# Notes on an Antibody Fv against a Basic Surface of the Ribonuclease P Protein Component

The target is the ribonuclease P protein component from Bacillota, the protein partner of the RNA enzyme that matures tRNA. The binder is an antibody Fv, a VH paired with a VL. Residues are numbered sequentially along each chain, not by an antibody scheme.

Target sequence: MKKTYVIKQNHEFRRLYHRGKSVANRYLVLYCLKNRLGHNRLGLTVSAKYGCAVERNRAKRLFREAYRLHEAEFKPGFDFVLVARARMQGASCADVEKALLKAARDLHVVQDVKEGMNG

Starting VH and VL: VH: EVQLVESGGGLVKPGGSLRLSCAASGFTFDFYVYNWVRQAPGKGLEWVGRIFLELIGDPTDYAAPVKGRFTISRDDSKNTLYLQMNSLKSEDTAVYYCTTVLNIGGGNEFFNYWGQGTLVTVSS VL: QSVLTQPPSVSGAPGQRVTISCTGSSSDWAYLEDVYWYQQLPGTAPKLIIYGDNKRPSGVPDRFSASKSGPSASLAITGLQAEDEADYYCQSITDSKDDTTVFGTGTKVTVL

The two are predicted to dock like this:
């Protein structure tokens, strides 16, 4: 059973922005930093400049869904932060999922899993 | 090649103001945190402050001696970092560096870049 | 408040090993995190030689190494060479709510 916890405190986000590895693509920036907790944590950042509250909440839902679908594929023991870029407005669930996975592979935080999923 | 080039240093009287610039090239400026670090003549390194991404709202942090007097900003369209220094004091005399650490994915390369520094002298 | 204390100077003959300590003074420093080490040659900007507590950037010789334990970190230089004569600074970020970056007090390495 895998469980990813939520990053809530501002200083934890800032540590990833400052010290974490990152990859950016059209829709998002993914930050990662190894932790000592034995489990993953996920933070989501959608700034006020991105859009109105409805648009920001949709972006957070897209991120949560994309991560949830692939949670088992991520290496354990990492903190992750996803930051929405403006072009993510209007993106489909599939667009965000693809963008997340590409960023994760580029950061080498995807496990060599035995593949049982048709993705 | 990656470069950070500071400019805008000079002689200023106590109570005066000065604006430093740091021009970046050779990498994607937008996605990184930048620090200002200073070194008084013959002294050690002292962190001045930092600025985070425009994408997350440009939050800044400052060292206590400069808080309220110095303001860091960035203009990602110009690949330029700024340090606005107000109410300058003699103890602000130093070489000022901009610096960053880049963790660039894909290549798994880790880079640390410093400019050459610009001298600020606060004297009557 | 948050201070990273280093010895003002250390020295060694060519080929010898020297170590530089870096110790947090505040009770908020129960464990140093994200320790960086910088070398500064006279008249130049600092250069990163250790990041992430103990990792070397590309191009830094393996005779530079670092370790940490609790509120303390250490840089070791083995096979000391004349070109290693420089000032050395540790750096860490406090894990307090201030998120302050702190440089060590600096150590001058002299090659005898």
């Amino acid at each position: 059973m895998k469980k990813t916890y939520v990053i809530k405190q501002n200083h934890e986000f800032r540590r990833l922005y400052h010290r974490g590895k990152s990859v950016a693509n059209r829709y998002l920036v993914l930050y990662c930093l190894k932790n000592r907790l034995g489990h993953n944590r996920l933070g989501l950042t959608v700034s006020a400049k991105y859009g109105c509250a409805v648009e920001r909440n949709r972006a957070k839902r897209l991120f949560r869904e994309a991560y949830r679908l692939h949670e088992a594929e991520f290496k354990p023991g990492f903190d992750f932060v996803l930051v929405a870029r403006a072009r993510m407005q209007g993106a489909s669930c599939a667009d965000v999922e693809k963008a997340l996975l590409k960023a994760a592979r580029d950061l080498h935080v995807v496990q060599d899993v035995k593949e049982g999923m048709n993705g | 090649e990656v470069q950070l080039v500071e400019s805008g240093g000079g002689l200023v009287k106590p109570g005066g103001s000065l604006r430093l610039s740091c021009a970046a090239s050779g990498f994607t400026f937008d996605f990184y945190v930048y620090n200002w670090v200073r070194q008084a003549p013959g002294k050690g390194l002292e962190w001045v402050g930092r600025i985070f991404l425009e994408l997350i709202g440009d939050p800044t942090d400052y060292a206590a001696p400069v808080k309220g007097r110095f303001t860091i900003s960035r203009d990602d369209s110009k690949n330029t970092l700024y340090l606005q220094m107000n109410s300058l004091k003699s103890e602000d005399t130093a070489v000022y560096y901009c610096t960053t650490v880049l963790n660039i994915g894909g290549g798994n390369e880790f880079f640390n870049y410093w400019g050459q520094g610009t001298l600020v002298t606060v004297s009557s | 408040q948050s201070v990273l204390t280093q010895p003002p100077s250390v020295s060694g003959a060519p080929g010898q090993r020297v170590t530089i300590s870096c110790t947090g003074s505040s009770s908020d420093w129960a464990y140093l995190e994200d320790v960086y080490w910088y070398q500064q040659l006279p008249g130049t900007a600092p250069k990163l030689i250790i990041y992430g507590d103990n990792k070397r950037p590309s191009g830094v010789p393996d005779r530079f190494s670092a370790s940490k334990s609790g509120p303390s970190a250490s840089l070791a230089i083995t096979g000391l060479q004349a070109e290693d004569e420089a000032d050395y600074y540790c750096q860490s970020i406090t894990d307090s709510k201030d998120d302050t970056t702190v440089f060590g007090t600096g150590t001058k390495v002299t090659v005898l």

The site poses a mixed chemical problem. Target Arg14, Arg15, Arg19, Lys21, Arg36, Lys49 and Arg85 make it strongly basic, which invites acidic partners. Between those charges lie Tyr17, His18, Ala24, Val29 and Val83, which offer aromatic and greasy surface. A binder must satisfy both, and it can also pair with exposed backbone.

The starting design did some of each. VH Phe52 and Ile56 covered Tyr17, VH Asp61 formed a salt bridge with Arg14, and VL Asp95 formed one with Arg15. Every structure and binding outcome below came from computation; none was measured at the bench. Each step is compared with the current lead, the best design so far.

## 1. VH L55S

VH Leu55 sits in CDR-H2, where its side chain packed against target Val83. If L55S were made, binding to the target would probably be compromised. Ser55 made only slight contact with Val83 and its neighbors. A new salt bridge from VH Asp30 to Arg85 did not make up for this in the prediction. The likely reason is that serine is smaller and more polar than leucine, a poor match for valine. The lead kept Leu55.

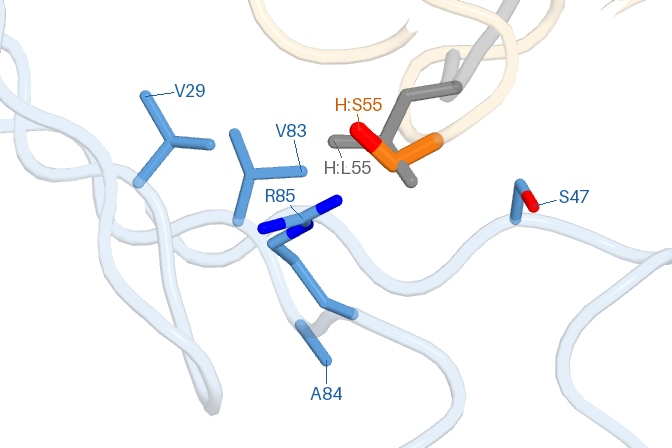
VH L55S, with the old side chain in gray, the new one in orange, and target residues including Val83 and Arg85 in blue. Only one of the repeated predictions is pictured each time, with dashes for its possible hydrogen bonds; the text follows the consensus of the predictions, so the two can differ.

## 2. VH L55R with VL D99S

This step put a long, charged side chain at VH 55 and also changed VL Asp99, a CDR-L3 residue with no steady target contact in the lead at that point. Taken together, the two edits may well bind the target far less tightly than the current lead. The variant's modelled pose was too uncertain to read contacts from. Arginine beside the target's own Arg85 would plausibly be repelled, but the step cannot divide the blame between the edits. Neither was kept.

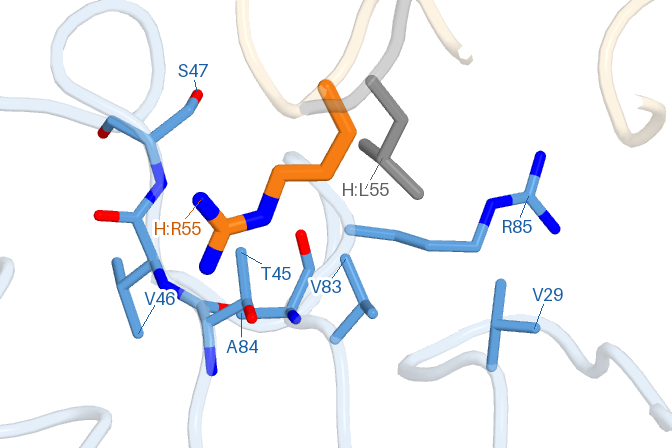
VH L55R, the variant laid onto the earlier design's pose, near target Val83 and Arg85.

## 3. VH E109S

VH Glu109, in CDR-H3, had no steady contact with the target. E109S, applied to this binder, yields a tighter predicted binder of the target. Ser109 only grazed His18 and Arg19. Elsewhere, the backbone of VH Thr60 gained an H-bond to Arg14, while VH Phe31 lost its packing on Val29. These small shifts do not clearly explain the gain. Ser109 was carried forward into a new lead.

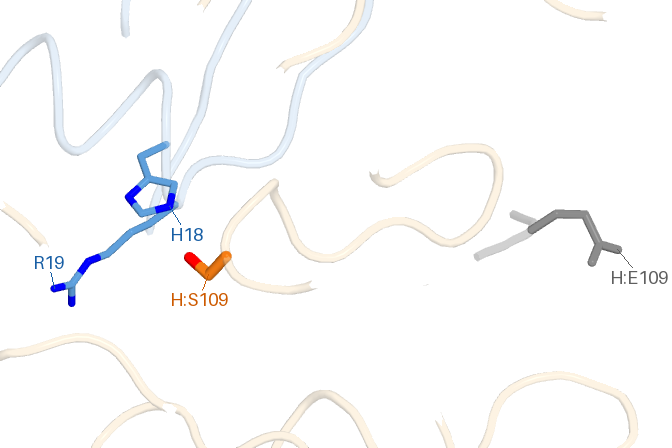
VH E109S, the old binder laid onto the new pose, with target His18 and Arg19.

## 4. VH L55Y with VH G107A

In the current lead, VH Leu55 packed on both Val83 and Arg85. This step made it an aromatic residue and added a methyl group at VH Gly107 in CDR-H3. Predicted binding by the double variant trailed that of the current lead by a wide margin. Tyr55 brushed against several residues, Val83 and Arg85 among them, without packing firmly on any. Ala107 kept the same slight contacts as Gly107. VH Glu54 gained a salt bridge with Lys49, but VL Lys55 now sat near Lys21, a like charge. Perhaps the bulkier tyrosine fitted this spot poorly. Both edits were dropped.

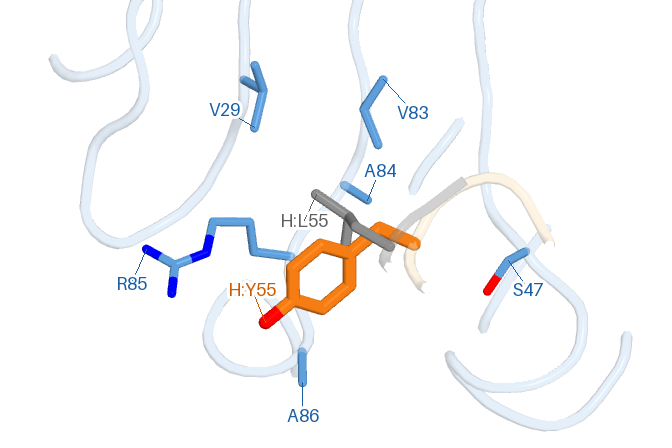
VH L55Y, with target residues including Val83, Ala84 and Arg85.

## 5. VH F31W with VH L53K and VH N108R

Three positions changed at once. VH Phe31, in CDR-H1, packed on Ala24 and Arg85. VH Leu53, in CDR-H2, made slight contact with Tyr31. VH Asn108, in CDR-H3, did more: its side chain H-bonded to the backbone of Tyr17, its backbone paired with that of His18, and it packed on His18. According to the modelling, the triple edit appears to compromise binding severely. No reliable pose emerged, so the new contacts are unknown. Two added positive charges on a basic surface are a plausible handicap, though no single edit can be blamed. The lead stayed as it was.

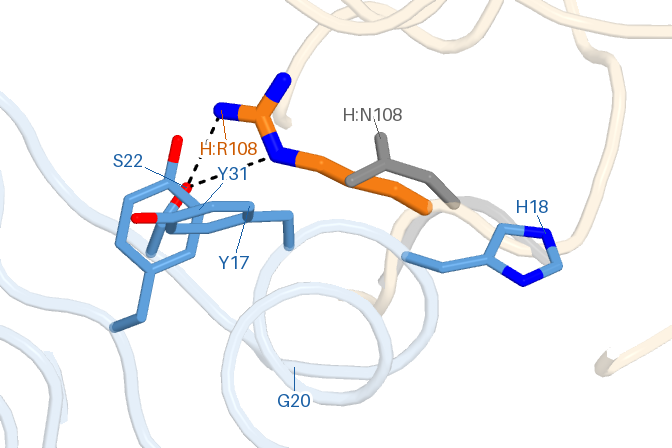
VH N108R, with target residues including Tyr17 and His18.

## 6. VH F31L with VL D34Y

VH Phe31 was changed again, this time to a smaller greasy residue, while VL Asp34 in CDR-L1, which had no steady target contact, became tyrosine. The pair appears beneficial to predicted binding. Leu31 kept the packing on Ala24 but gave up Arg85, and Tyr34 newly packed on Arg19. A tyrosine ring can lie well against an arginine side chain, which may have helped, but the two edits were not separated. Both were carried forward.

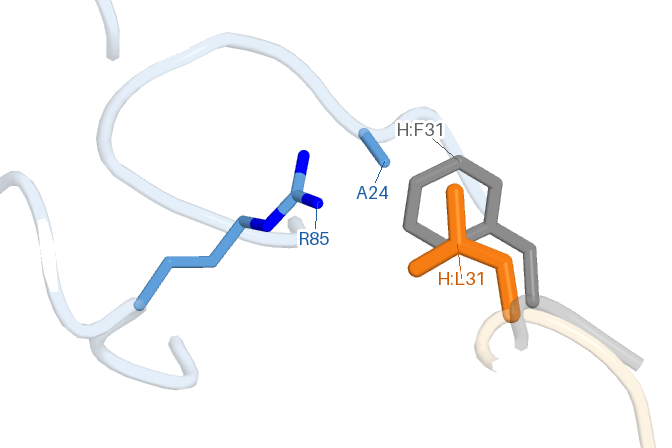
VH F31L, with target Ala24 and Arg85.

## 7. VH L55T with VH G57S and VH S109D

Here VH Leu55 became threonine, VH Gly57, which lightly touched Ser47, became serine, and VH Ser109 became aspartate. If all three edits were made, binding would probably be badly compromised. The model could not settle on a dependable pose. Threonine offers less greasy surface than leucine, which may have cost contact with Val83, but the other two edits may share the blame. All three were discarded.

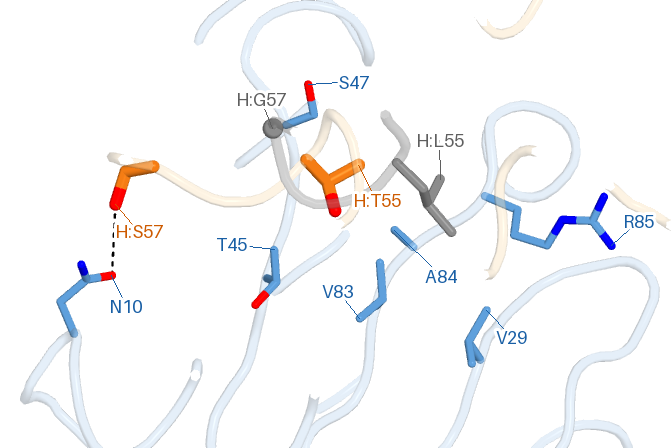
VH L55T and G57S, with target residues including Ser47, Val83 and Arg85.

## 8. VL I93D with VL K97E

Both edits added acid to CDR-L3. VL Ile93 packed on His18 and Arg19, and VL Lys97 packed on His11. Together, the edits may well bind the target less tightly than the current lead. Asp93 did gain a salt bridge with Arg19 and an H-bond to His18, yet Glu97 lost the His11 contact. VL Tyr34 also came off Arg19, and the backbone H-bond from VH Asn108 to His18 disappeared. One reading is that the new charge pairs did not repay the packing lost around them. The lead was unchanged.

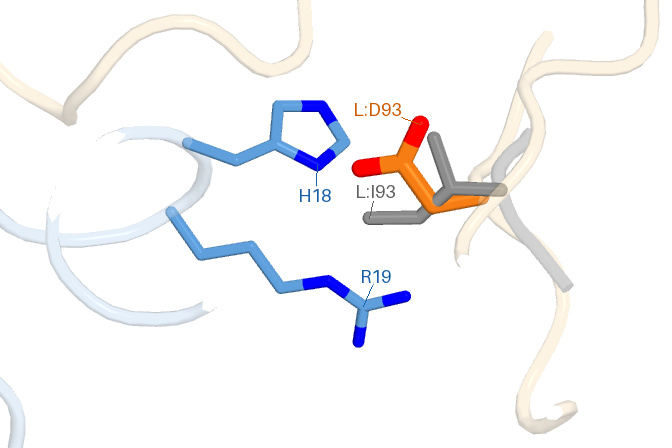
VL I93D, with target His18 and Arg19.

## 9. VH I104Y

VH Ile104, in CDR-H3, had no steady contact with the target. I104Y, applied to this binder, yields a predicted binder roughly equivalent to the current lead. Tyr104 found no steady contact either, which fits the flat result. The side chain of VH Ser109 gained an H-bond to the backbone of His18, with no visible benefit. Ile104 was retained.

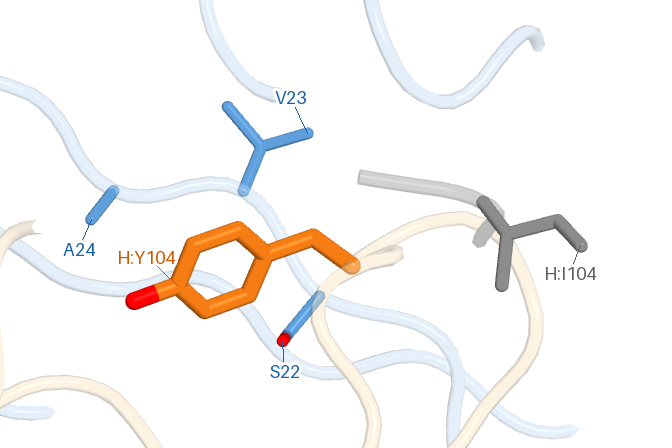
VH I104Y, the old binder laid onto the new pose, with target Ser22, Val23 and Ala24.

## 10. VH G106T

VH Gly106, also in CDR-H3, lightly touched Arg19 and Lys21. Predicted binding by the G106T variant resembled that of the current lead. Thr106 made the same slight contacts, so little had changed at the interface. The edit was not adopted at this point.

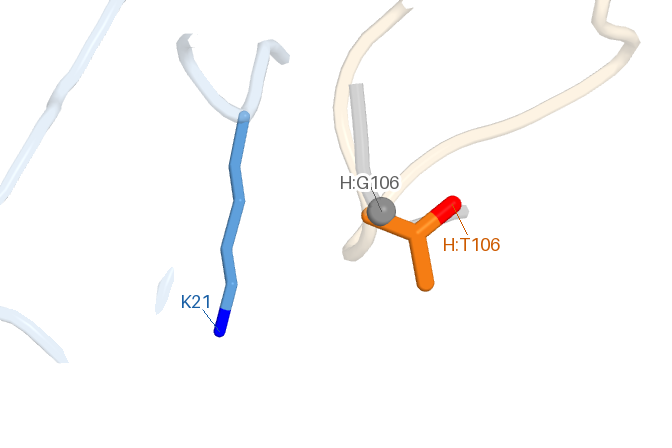
VH G106T, with target Lys21.

## 11. VH F52E with VH S109G and VL D99Y

VH Phe52, in CDR-H2, packed on Tyr17 and His18. VL Asp99 now H-bonded to His18 and formed a salt bridge with Arg19. VH Ser109 only grazed the target. According to the modelling, this trio appears to compromise binding severely. Glu52 formed a salt bridge with Arg14 and an H-bond to His18, but the aromatic packing was gone. Tyr99 packed on Arg14 and His18 without the former charge pair. Losing an aromatic contact on one chain and an acid on the other may explain the drop, though the shares are unknown. None of the three was kept.

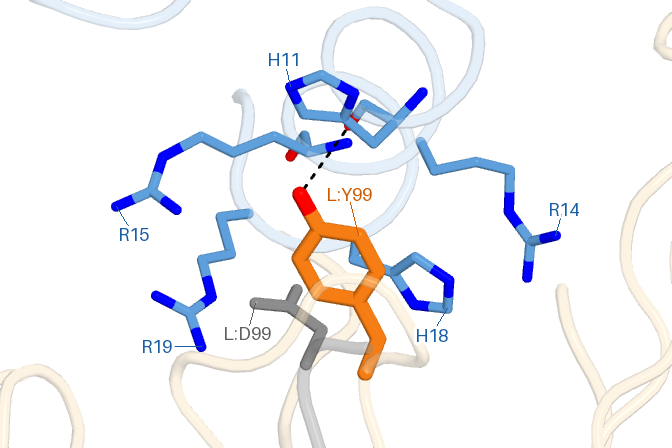
VL D99Y, with target residues including Arg14, His18 and Arg19.

## 12. VH L31Q with VL Y34W

This step revisited the two positions changed in step 6. VH Leu31 packed on Ala24, and VL Tyr34 on Arg19. The paired edits appear detrimental to predicted binding. Gln31 made no steady contact, whereas Trp34 held Arg19 and added Leu33. The contacts point toward the polar glutamine as the weaker partner for alanine, but only as an inference. Leu31 and Tyr34 remained.

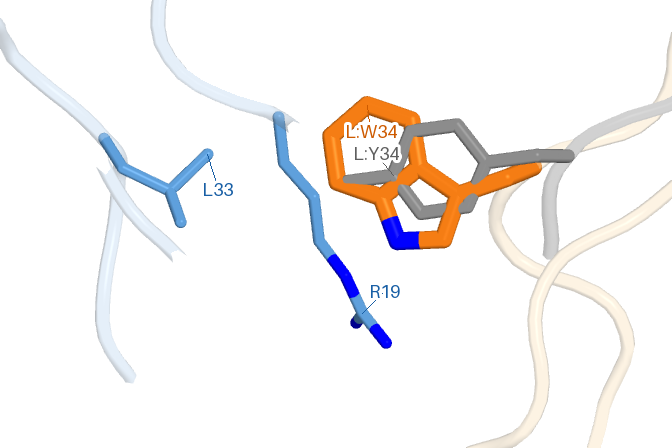
VL Y34W, with target Arg19 and Leu33.

## 13. VH L53I with VH N108Y

VH Leu53 changed to a close relative, and VH Asn108 to a large aromatic. If both edits were made, binding would probably be severely compromised. Ile53 kept the slight contact with Tyr31. Tyr108 lost the H-bonds to Tyr17 and His18 and only skimmed His18 and Gly20. VH Arg50 also lost its H-bond to His18, and VL Ile93 its packing there. Tyrosine probably could not replace the compact, polar asparagine. The lead stood.

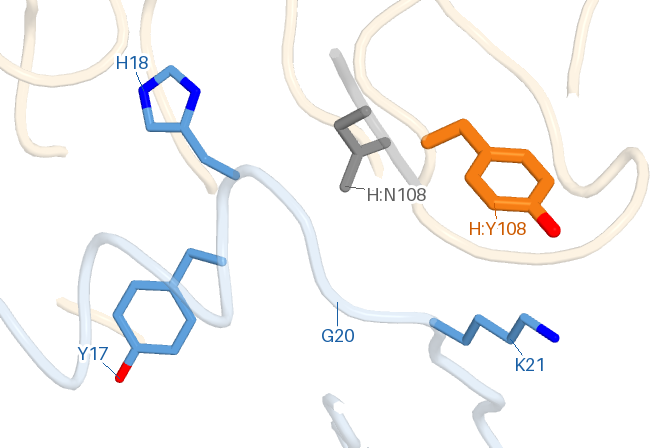
VH N108Y, with target residues including Tyr17 and His18.

## 14. VH V101T with VH G105S and VH G106T

All three edits fell in CDR-H3. Neither VH Val101 nor Gly105 had steady target contact, and Gly106 had only slight contact. Taken together, they may well bind the target more tightly than the current lead. The backbones of Ser105 and the unedited Ile104 now paired with that of Ser22, and Ile104 packed on Ser22 and Val23. Thr101 still made no steady contact, and Thr106 only grazed Lys21. The added backbone pairing may underlie the gain. G106T had looked neutral alone, but the three contributions remain unseparated. All were carried forward.

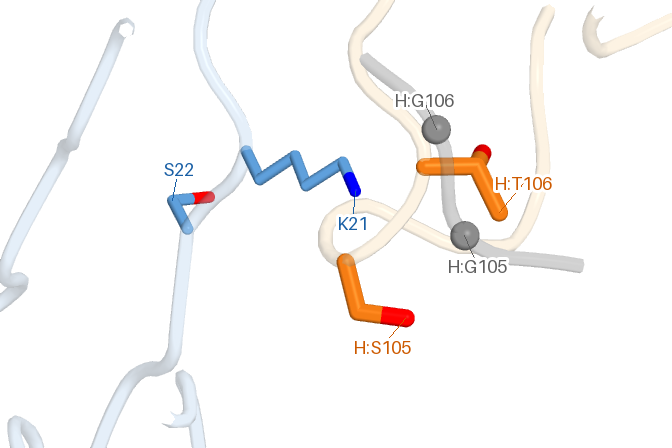
VH G106T and G105S, with target Lys21 and Ser22.

## 15. VH I56F with VH N108D

VH Ile56, in CDR-H2, packed on Tyr17, Thr45 and Val83; VH Asn108 still held Tyr17 and His18. I56F with N108D, applied to this binder, yields a far looser predicted binder. Phe56 exchanged Thr45 for Tyr31 and kept its other contacts. Asp108 lost all steady contact, and Ile104 came off Val23. The loss at 108 is the more visible change, though the edits were not tested apart. Neither was adopted.

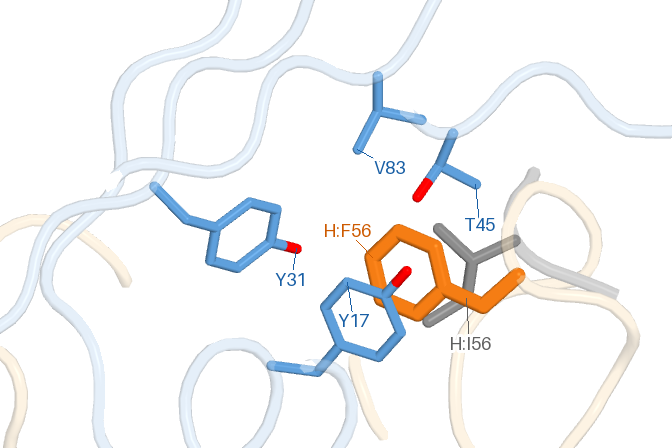
VH I56F, with target residues Tyr17, Tyr31, Thr45 and Val83.

## The final design

The best predicted design was the lead from step 14, carrying VH F31L, V101T, G105S, G106T and E109S with VL D34Y. It was predicted to bind far better than the starting design, and its modelled interface was confident.

Final VH and VL: VH: EVQLVESGGGLVKPGGSLRLSCAASGFTFDLYVYNWVRQAPGKGLEWVGRIFLELIGDPTDYAAPVKGRFTISRDDSKNTLYLQMNSLKSEDTAVYYCTTTLNISTGNSFFNYWGQGTLVTVSS VL: QSVLTQPPSVSGAPGQRVTISCTGSSSDWAYLEYVYWYQQLPGTAPKLIIYGDNKRPSGVPDRFSASKSGPSASLAITGLQAEDEADYYCQSITDSKDDTTVFGTGTKVTVL

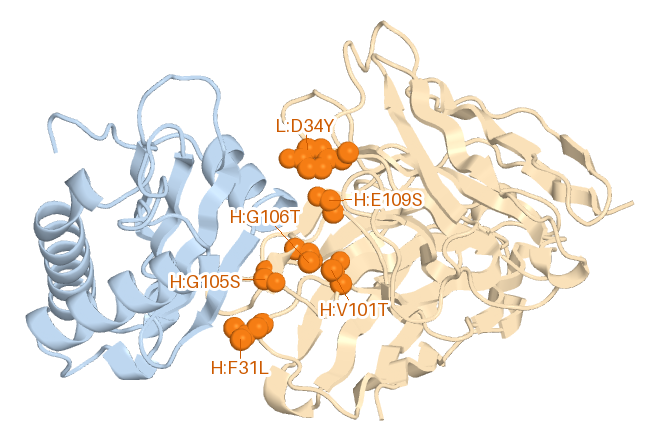
The whole final complex, with the target in pale blue, the binder in pale orange, and side chains that differ from the start as orange spheres.

## What this target wants from a binder

The predictions favor a greasy CDR-H2 against the target's Tyr17, His18 and Val83. VH Leu55 is the best-supported position: serine alone weakened predicted binding, and arginine, tyrosine and threonine all fared far worse in combinations. VH Phe52 and Ile56 belong to the same surface, though their replacements were tested only alongside other edits.

In CDR-H3, the predictions favor keeping VH Asn108, which holds the backbone of Tyr17 and His18. Arginine, tyrosine and aspartate there all accompanied large losses, always with another edit. Backbone pairing of VH Ile104 and Ser105 with Ser22 accompanied a gain. At VH 109, serine was favored over glutamate.

At VH 31, a modest greasy residue suits Ala24, and at VL 34 an aromatic one suits Arg19, both with the doubt that comes from paired edits. Acid is useful where it meets arginine, as VH Asp61 does with Arg14 and VL Asp99 with Arg15 and Arg19. It should not be bought by giving up packing, as the changes at VH Phe52 and VL Ile93 suggest. Extra positive charge facing this basic surface is also best avoided.